Mutating a minibinder against a DUF2312 protein

A tyrosine stood in the middle of the binding site, its aromatic ring set among small and aliphatic side chains, with aspartates toward one side and lysines and arginines toward the other. This helical surface belonged to the target, a DUF2312 domain-containing protein from Sphingomonadales, and the binder was a 63-residue minibinder. All structures and effects on binding described here were computed, and only experiments could confirm them.

Target sequence: MGGTRNELRPAPPEKPKGRKKRPTPDPIRADPSAAAQEIRQVIERIERLEEEKAGIADDISDVYAEAKCNGYDVKTLRSIVRLRKVEKHVRQEDEALLETYKNSLGIE

Starting binder: MIREYLRRMRRATDLDTADDVFDDMLDAAAEIRRQGELSPEDRQDFLEMWDIINALEAAEAAQ

Co-folded model of the target and the binder:
Amino acid sequence: MGGTRNELRPAPPEKPKGRKKRPTPDPIRADPSAAAQEIRQVIERIERLEEEKAGIADDISDVYAEAKCNGYDVKTLRSIVRLRKVEKHVRQEDEALLETYKNSLGIE
Amino acid sequence: MIREYLRRMRRATDLDTADDVFDDMLDAAAEIRRQGELSPEDRQDFLEMWDIINALEAAEAAQ
């Protein structure tokens, strides 16, 4: 039944041995409640991170809303942010190419 | 309601349209924030709208 560890199967913790429970399955997969607890912990960590991501998105929109209230044109701000991302990517590619040439020529 | 803006954003096929929807949404979100805080559902709709904008941005950059 719970003889295989699965990352997505929740189960509550069980009391220690000495109770009227059935023997556990094979040793590699012997504790289904431990595997289920591990899966639950992974799910909770993911959910917490997704909540943080949603909060960051909310914070970003709040910054744009404040800027709009202060008279800035949001579409222009969006364009500027995108432009800076493109320039960063181009610069990073140029830096990587320069590093390659420096290594080939043996200079620092 | 933020969901209405998400529906419009899902139909956007370019960044200019998506930015128009985002701009309109900011006014609605500001009104909701005046009354309290955004609901968890509204925050998830923001996140999806943000993901759509980022996907359109990446698609246009890849042309």
């Amino acid at each position: 039944m719970g003889g295989t560890r699965n990352e997505l199967r929740p189960a509550p913790p069980e009391k220690p041995k000495g109770r009227k429970k059935r023997p556990t399955p094979d040793p590699i997969r012997a504790d289904p409640s431990a595997a289920a607890q591990e899966i639950r912990q992974v799910i909770e960590r993911i959910e917490r991170l997704e909540e943080e991501k949603a909060g960051i998105a909310d914070d970003i929109s709040d910054v744009y809303a404040e800027a709009k209230c202060n008279g800035y044109d949001v579409k222009t701000l969006r364009s500027i942010v995108r432009l800076r991302k493109v320039e960063k990517h181009v610069r990073q590619e140029d830096e990587a190419l320069l590093e390659t040439y420096k290594n080939s020529l043996g200079i620092e | 309601m933020i969901r209405e803006y998400l529906r419009r954003m899902r139909r956007a096929t370019d960044l200019d349209t998506a930015d128009d929807v985002f701009d309109d949404m900011l006014d609605a979100a500001a009104e909701i924030r005046r009354q309290g805080e955004l609901s968890p559902e509204d925050r998830q709709d923001f996140l999806e709208m943000w993901d759509i904008i980022n996907a359109l941005e990446a698609a246009e950059a890849a042309q």

The binder met the target with its second and third helices. Its Phe22, Leu26 and Trp50 surrounded that tyrosine, the target's Tyr64, while charged side chains formed salt bridges on either side. Each trial altered the best design so far, called the reference, which at first was the starting binder.

1. L47I, in helix 3, left predicted binding about unchanged, and the reference stayed. Leucine had rested against the target's Lys53 and Ala54, whereas isoleucine, which branches closer to the backbone, kept only Ala54. The binder's Arg33 also lost its hydrogen bonds to the target, and its Glu57 gained a salt bridge to target Arg78. A similarly sized aliphatic residue seemed tolerable at position 47.

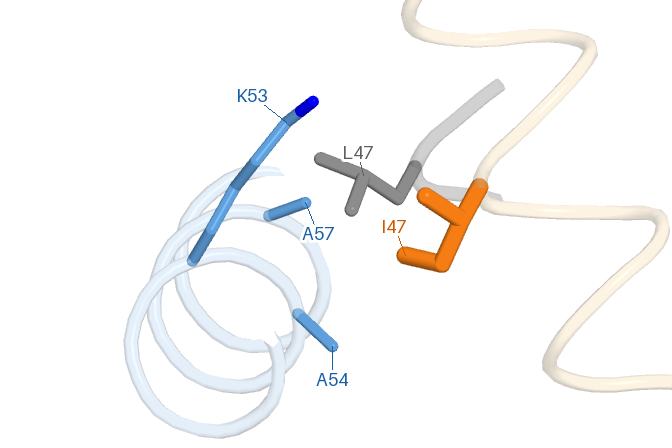
L47I beside target Lys53, Ala54 and Ala57, with the old side chain in gray, the new one in orange and target residues in blue. Dashes in these pictures mark polar contacts in a single prediction; the text goes by what most predictions agree on, which may be fewer bonds.

2. R33V, in helix 2, was predicted to diminish binding. Arginine had formed salt bridges with the target's Asp58 and Asp62 and hydrogen bonds with Ser61 and the Asp58 backbone. The variant could not be placed reliably on the target, plausibly because valine has neither the reach nor the charge to engage those aspartates.

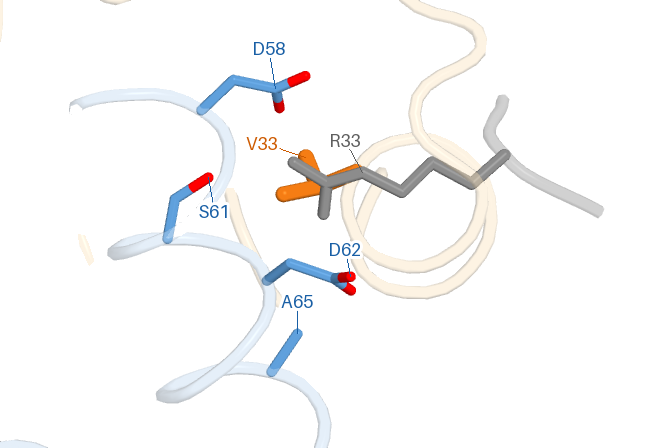
R33V laid onto the earlier design's pose, near target Asp58, Ser61 and Asp62.

3. F22M, also in helix 2, was expected to hurt. Phenylalanine had nestled against the target's Ser61, Tyr64, Val74 and Arg78, but with methionine the binding arrangement became uncertain. A flexible chain, although hydrophobic, may have been a poor substitute for a flat, rigid ring.

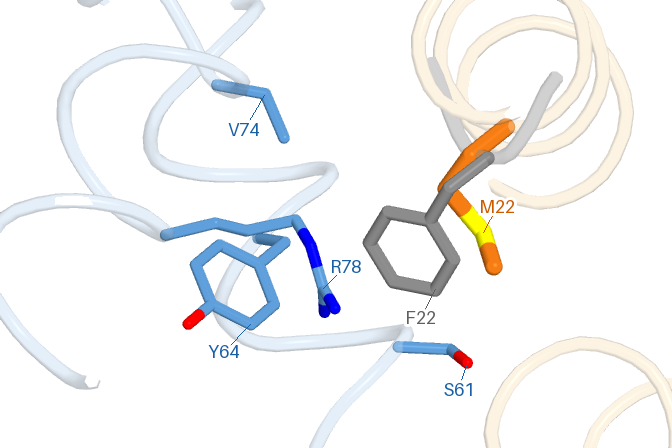
F22M among target Ser61, Tyr64, Val74 and Arg78.

4. At the same position, F22A was predicted to diminish binding. No dependable complex emerged, but a methyl group could hardly have covered the surface that the ring had occupied on target Tyr64 and Val74. Together, the methionine and alanine results suggested a need for both bulk and shape.

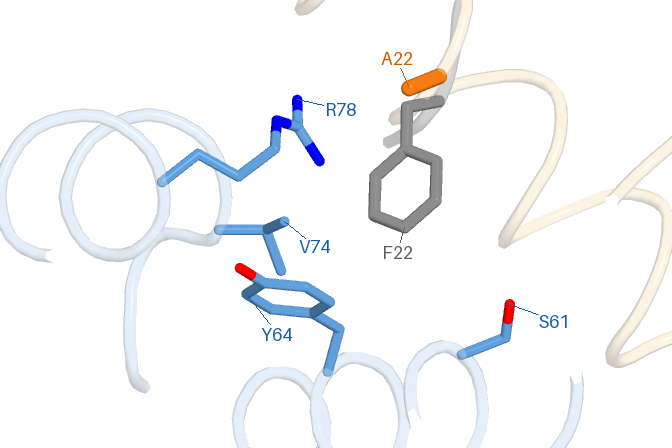
F22A with target Ser61, Tyr64, Val74 and Arg78.

5. R43K, in helix 3, was predicted to boost binding, and the variant became the reference. Arginine's salt bridge with target Asp58 gave way to simple packing by lysine, which preserved the positive charge. The binder's Glu57 gained a salt bridge to target Arg78, but that had also appeared in trial 1 without benefit, so the contacts did not clearly explain the gain.

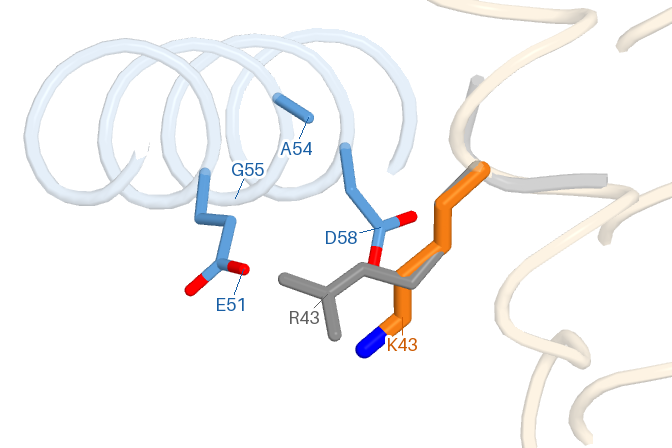
R43K near target Glu51, Ala54, Gly55 and Asp58.

6. R33Y was expected to hurt badly. Without arginine's links to the target's Asp58, Ser61 and Asp62, the binder had no well-defined placement. Tyrosine is large and can donate a hydrogen bond, but it is neutral, which pointed to charge or flexible reach as the missing feature.

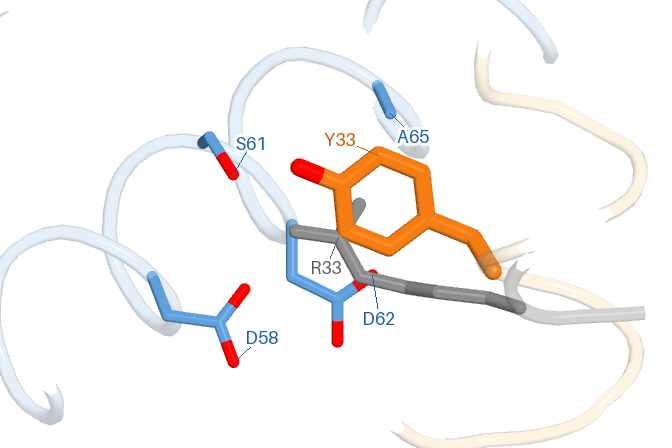
R33Y superimposed on the earlier design's pose, beside target Asp58, Ser61 and Asp62.

7. L38M, in the loop between helices 2 and 3, was expected to help and joined R43K in the reference. Leucine had only grazed target Asp58, while methionine settled against it, probably because its unbranched chain reached farther. The salt bridge from binder Glu57 to target Arg78 disappeared, another sign that this pair was not decisive.

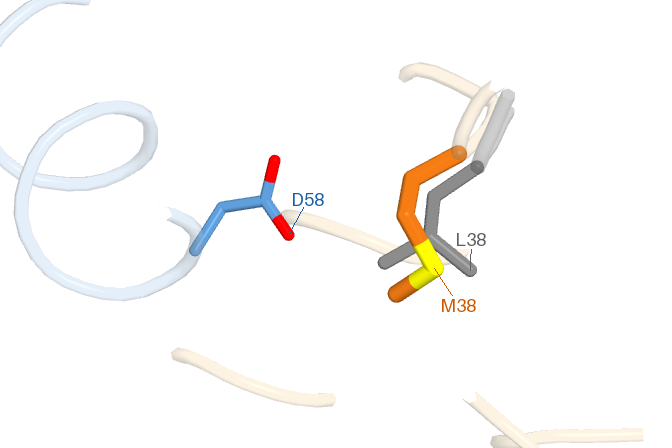
L38M next to target Asp58.

8. The helix 2 mutation D19N was predicted to diminish binding. Aspartate had lain against the target's Lys75 and Arg78 and formed a salt bridge with Arg82; asparagine retained only the Lys75 contact. Other contacts shifted too: binder Asn54 gained a hydrogen bond to target Arg78, and binder Phe22 left target Tyr64. Since asparagine nearly matches aspartate in shape, the likely cost was the loss of negative charge beside a basic patch.

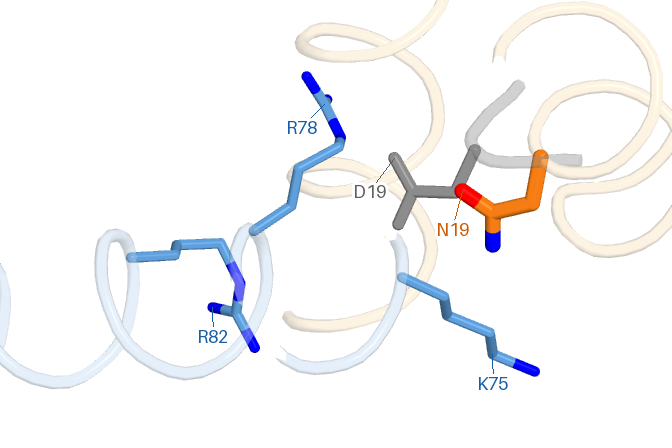
D19N facing target Lys75, Arg78 and Arg82.

9. L47W was expected to hurt. Where leucine had met the target's Lys53 and Ala54, tryptophan spread over Lys53, Ile56, Ala57 and Ile60 and hydrogen-bonded to the Lys53 backbone. However, binder Phe22 and Leu26 lost their respective contacts with target Val74 and Ala65, and binder Asp23 and Glu37 came near the like-charged target Asp73 and Asp58. The bulky ring may have gained local contact by disturbing the wider fit.

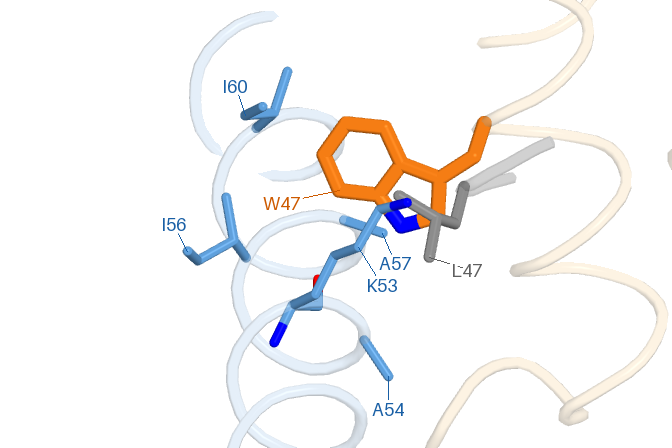
L47W alongside target Lys53, Ala54, Ile56, Ala57 and Ile60.

10. W50Y, about a turn farther along helix 3, was predicted to diminish binding. In the reference, tryptophan had spanned the target's Ile60 and Arg78, but tyrosine touched only Ile60. Arg78 instead engaged the binder's Ile53 and formed salt bridges with its Asp19 and Glu57, which apparently did not make up for losing the broad indole ring.

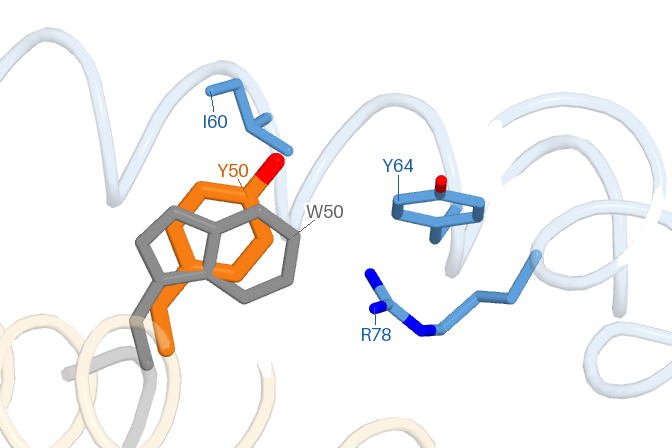
W50Y with target Ile60, Tyr64 and Arg78.

11. Made together, L26W, D27K and F46Y were expected to hurt severely, and the variant's position on the target was unresolved. Binder Leu26 had fitted against target Ser61, Tyr64, Ala65 and Val74, Asp27 had paired with target Lys68, and Phe46 in helix 3 had covered target Ala57, Asp58 and Ser61. Crowding by tryptophan, repulsion between lysines and an awkwardly placed hydroxyl were all possible, but no mutation could be blamed alone.

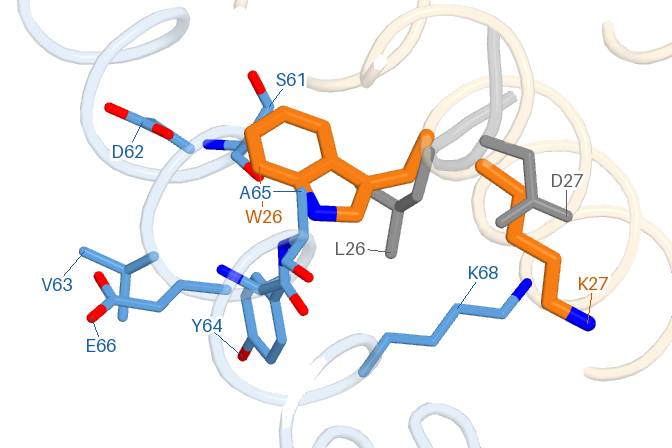
L26W and D27K laid onto the earlier design's pose, near target Ser61, Tyr64, Ala65 and Lys68.

12. L15A, early in helix 2, was predicted to diminish binding sharply. Leucine had leaned on target Arg82, whereas alanine made no consistent contact. The binder's Asp19 also switched its salt bridge from target Arg82 to Arg78. A branched hydrophobic side chain may have supported this end of the interface, although these modest changes did not fully explain so large a drop.

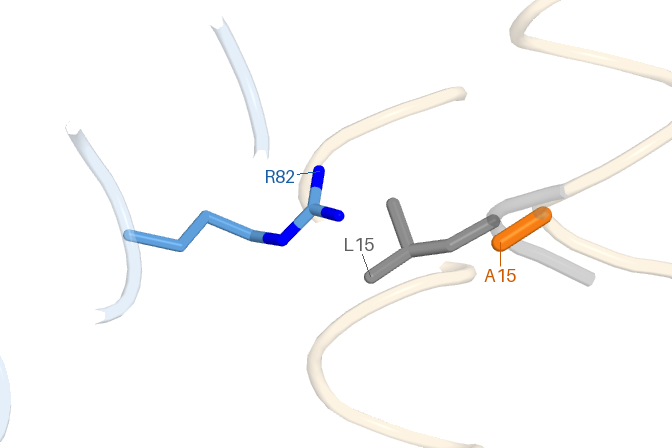
L15A beside target Arg82.

13. The combination of D19Q, R33G and E57S was expected to hurt greatly and yielded no trustworthy bound structure. Each mutation removed a charge used in a salt bridge: Asp19 had paired with target Arg82, Arg33 with target Asp58 and Asp62, and Glu57 in helix 3 with target Lys85. Glycine could also have loosened helix 2. The result agreed with the earlier losses at positions 19 and 33 but did not isolate the role of Glu57.

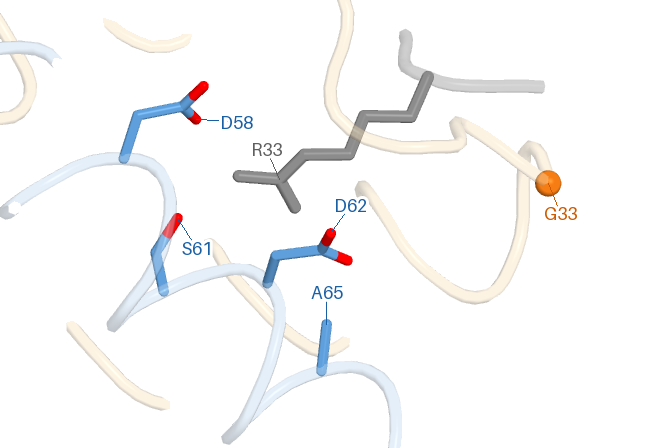
R33G overlaid on the earlier design's pose, with target Asp58, Ser61 and Asp62.

14. R33H was predicted to diminish binding steeply. The complex was too uncertain to show what, if anything, replaced arginine's bridges to target Asp58 and Asp62. Histidine is shorter and mostly uncharged at neutral pH, so it probably lacked the same long, positive reach that valine and tyrosine had lacked.

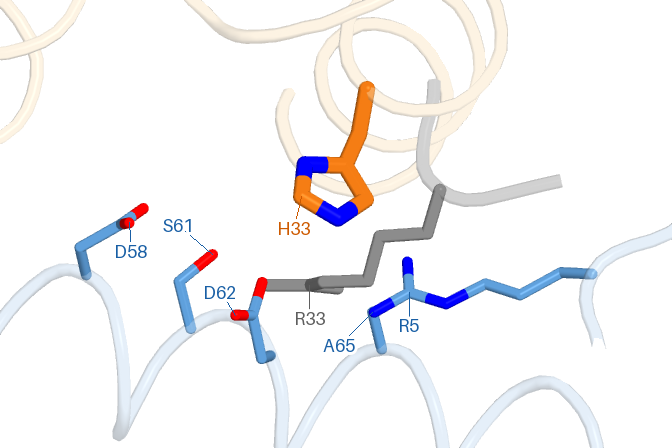
R33H with target Arg5, Asp58, Ser61 and Asp62.

15. D19E, F22V and L26Q, all in helix 2, were together expected to hurt badly, and no convincing placement remained. Glutamate kept the charge that had paired with target Arg82 but lengthened the side chain. Valine shrank, and glutamine made polar, the hydrophobic surface that had met target Tyr64 and Val74. Weaker central packing was a reasonable inference, though the effects could not be separated.

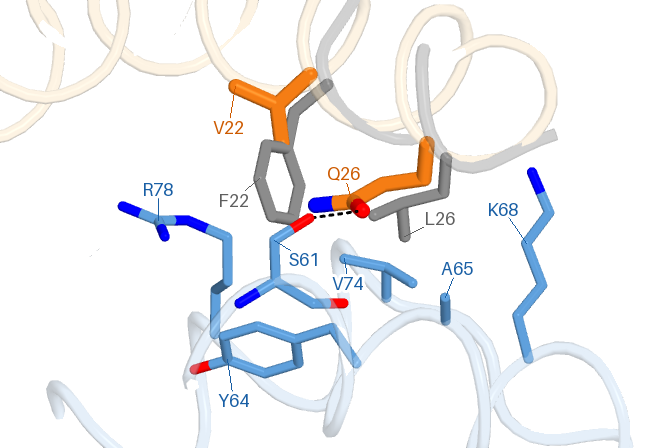
L26Q and F22V among target Ser61, Tyr64, Ala65, Val74 and Arg78.

16. L15V, F46L and D51N were jointly predicted to boost binding, and all entered the reference. Val15 only brushed target Arg82, Leu46 kept phenylalanine's contacts with target Ala57, Asp58 and Ser61, and Asn51 in helix 3 gave up what had become a marginal contact with target Lys53. Elsewhere, binder Trp50 regained target Tyr64, binder Asp23 met target Val74, and binder Glu57 traded target Lys85 for Arg78. The helices may have seated better, but no single mutation could take the credit. The result also suggested that lost packing on Arg82 was not the whole explanation for L15A.

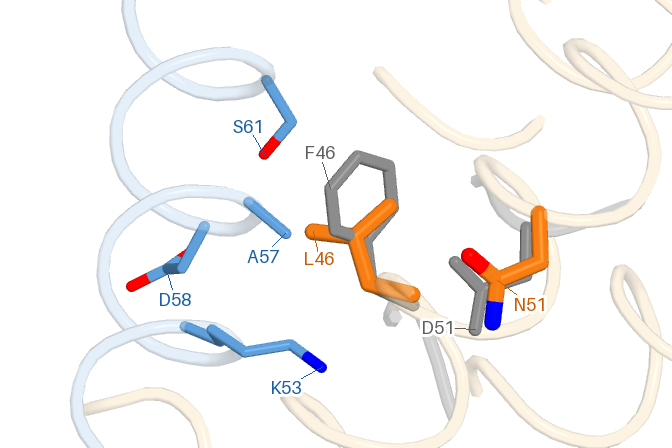
F46L and D51N near target Lys53, Ala57, Asp58 and Ser61.

17. L26K was expected to hurt severely. Leucine had occupied the largely nonpolar patch formed by the target's Ser61, Tyr64, Ala65 and Val74, and the lysine variant had no reliable binding geometry. Burying a charge there was probably costly. The combinations carrying tryptophan or glutamine at this position were also consistent with a preference for a medium-sized hydrophobic residue.

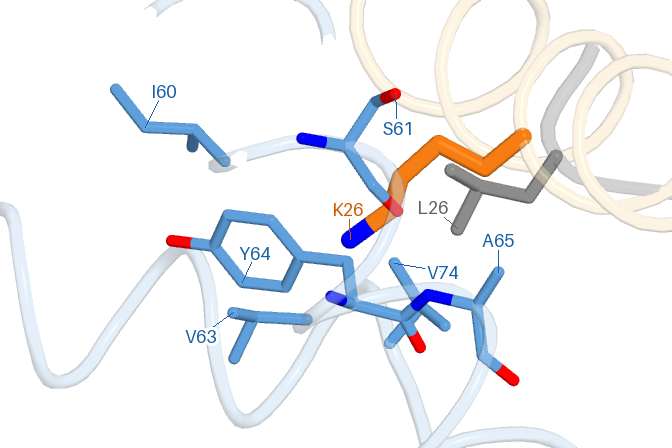
L26K superimposed on the earlier design's pose, among target Ser61, Tyr64, Ala65 and Val74.

18. The loop mutation M38Y was predicted to diminish binding. Tyrosine kept methionine's packing on target Asp58 and added a hydrogen bond to target Asp62. Meanwhile, binder Arg33 lost its salt bridge and backbone hydrogen bond to Asp58, and binder Leu26 slipped off target Ser61. The ring may have competed with Arg33 for an acidic patch that the slimmer methionine could share.

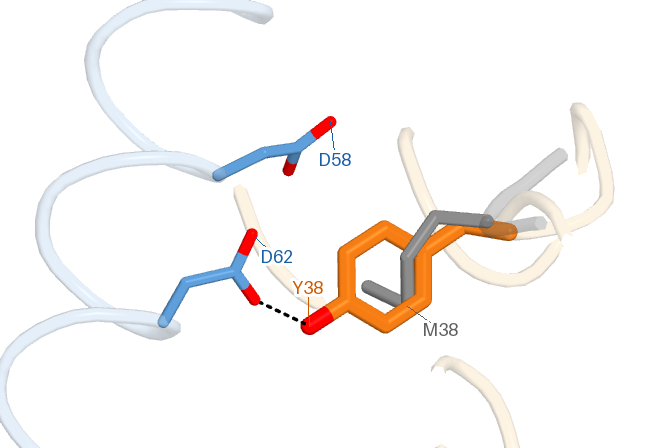
M38Y beside target Asp58 and Asp62.

The best design was the reference from trial 16, carrying L15V, L38M, R43K, F46L and D51N. It was predicted to bind far better than the starting binder.

Final binder: MIREYLRRMRRATDVDTADDVFDDMLDAAAEIRRQGEMSPEDKQDLLEMWNIINALEAAEAAQ

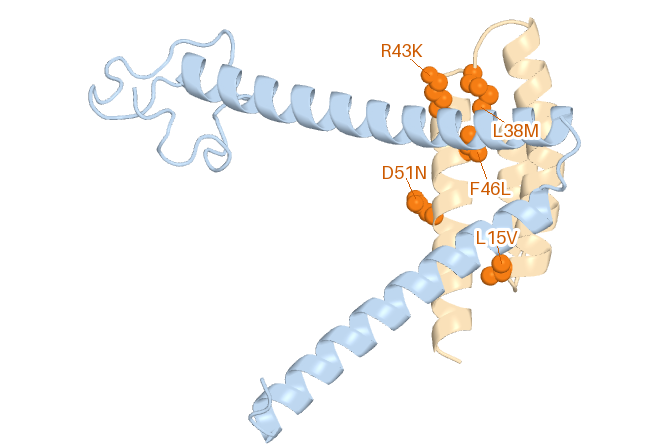
The whole final complex, with the target in pale blue, the binder in pale orange and the side chains that differ from the start as orange spheres.

Overall, the predictions favored a hydrophobic center flanked by complementary charges. Around the target's Tyr64, they preferred a binder with phenylalanine at position 22, leucine at 26 and the broad ring of tryptophan at 50. The target's Asp58 and Asp62 were best served by arginine at binder position 33, with flexible Met38 and Lys43 nearby. Toward target Lys75, Arg78 and Arg82, a negative charge at binder position 19 was favored. The binder's Asp16, Asp20, Asp23, Asp27 and Glu57 also paired with basic target residues, though none was mutated alone. Moderate aliphatic side chains suited binder positions 15, 46 and 47.

The predictions argued against neutralizing the binder's Arg33 or Asp19, shrinking its central aromatic residues, placing a positive charge at position 26 or trimming position 15 to alanine. They also disfavored large rings at 38 and 47, where new local contacts came with losses elsewhere in the interface.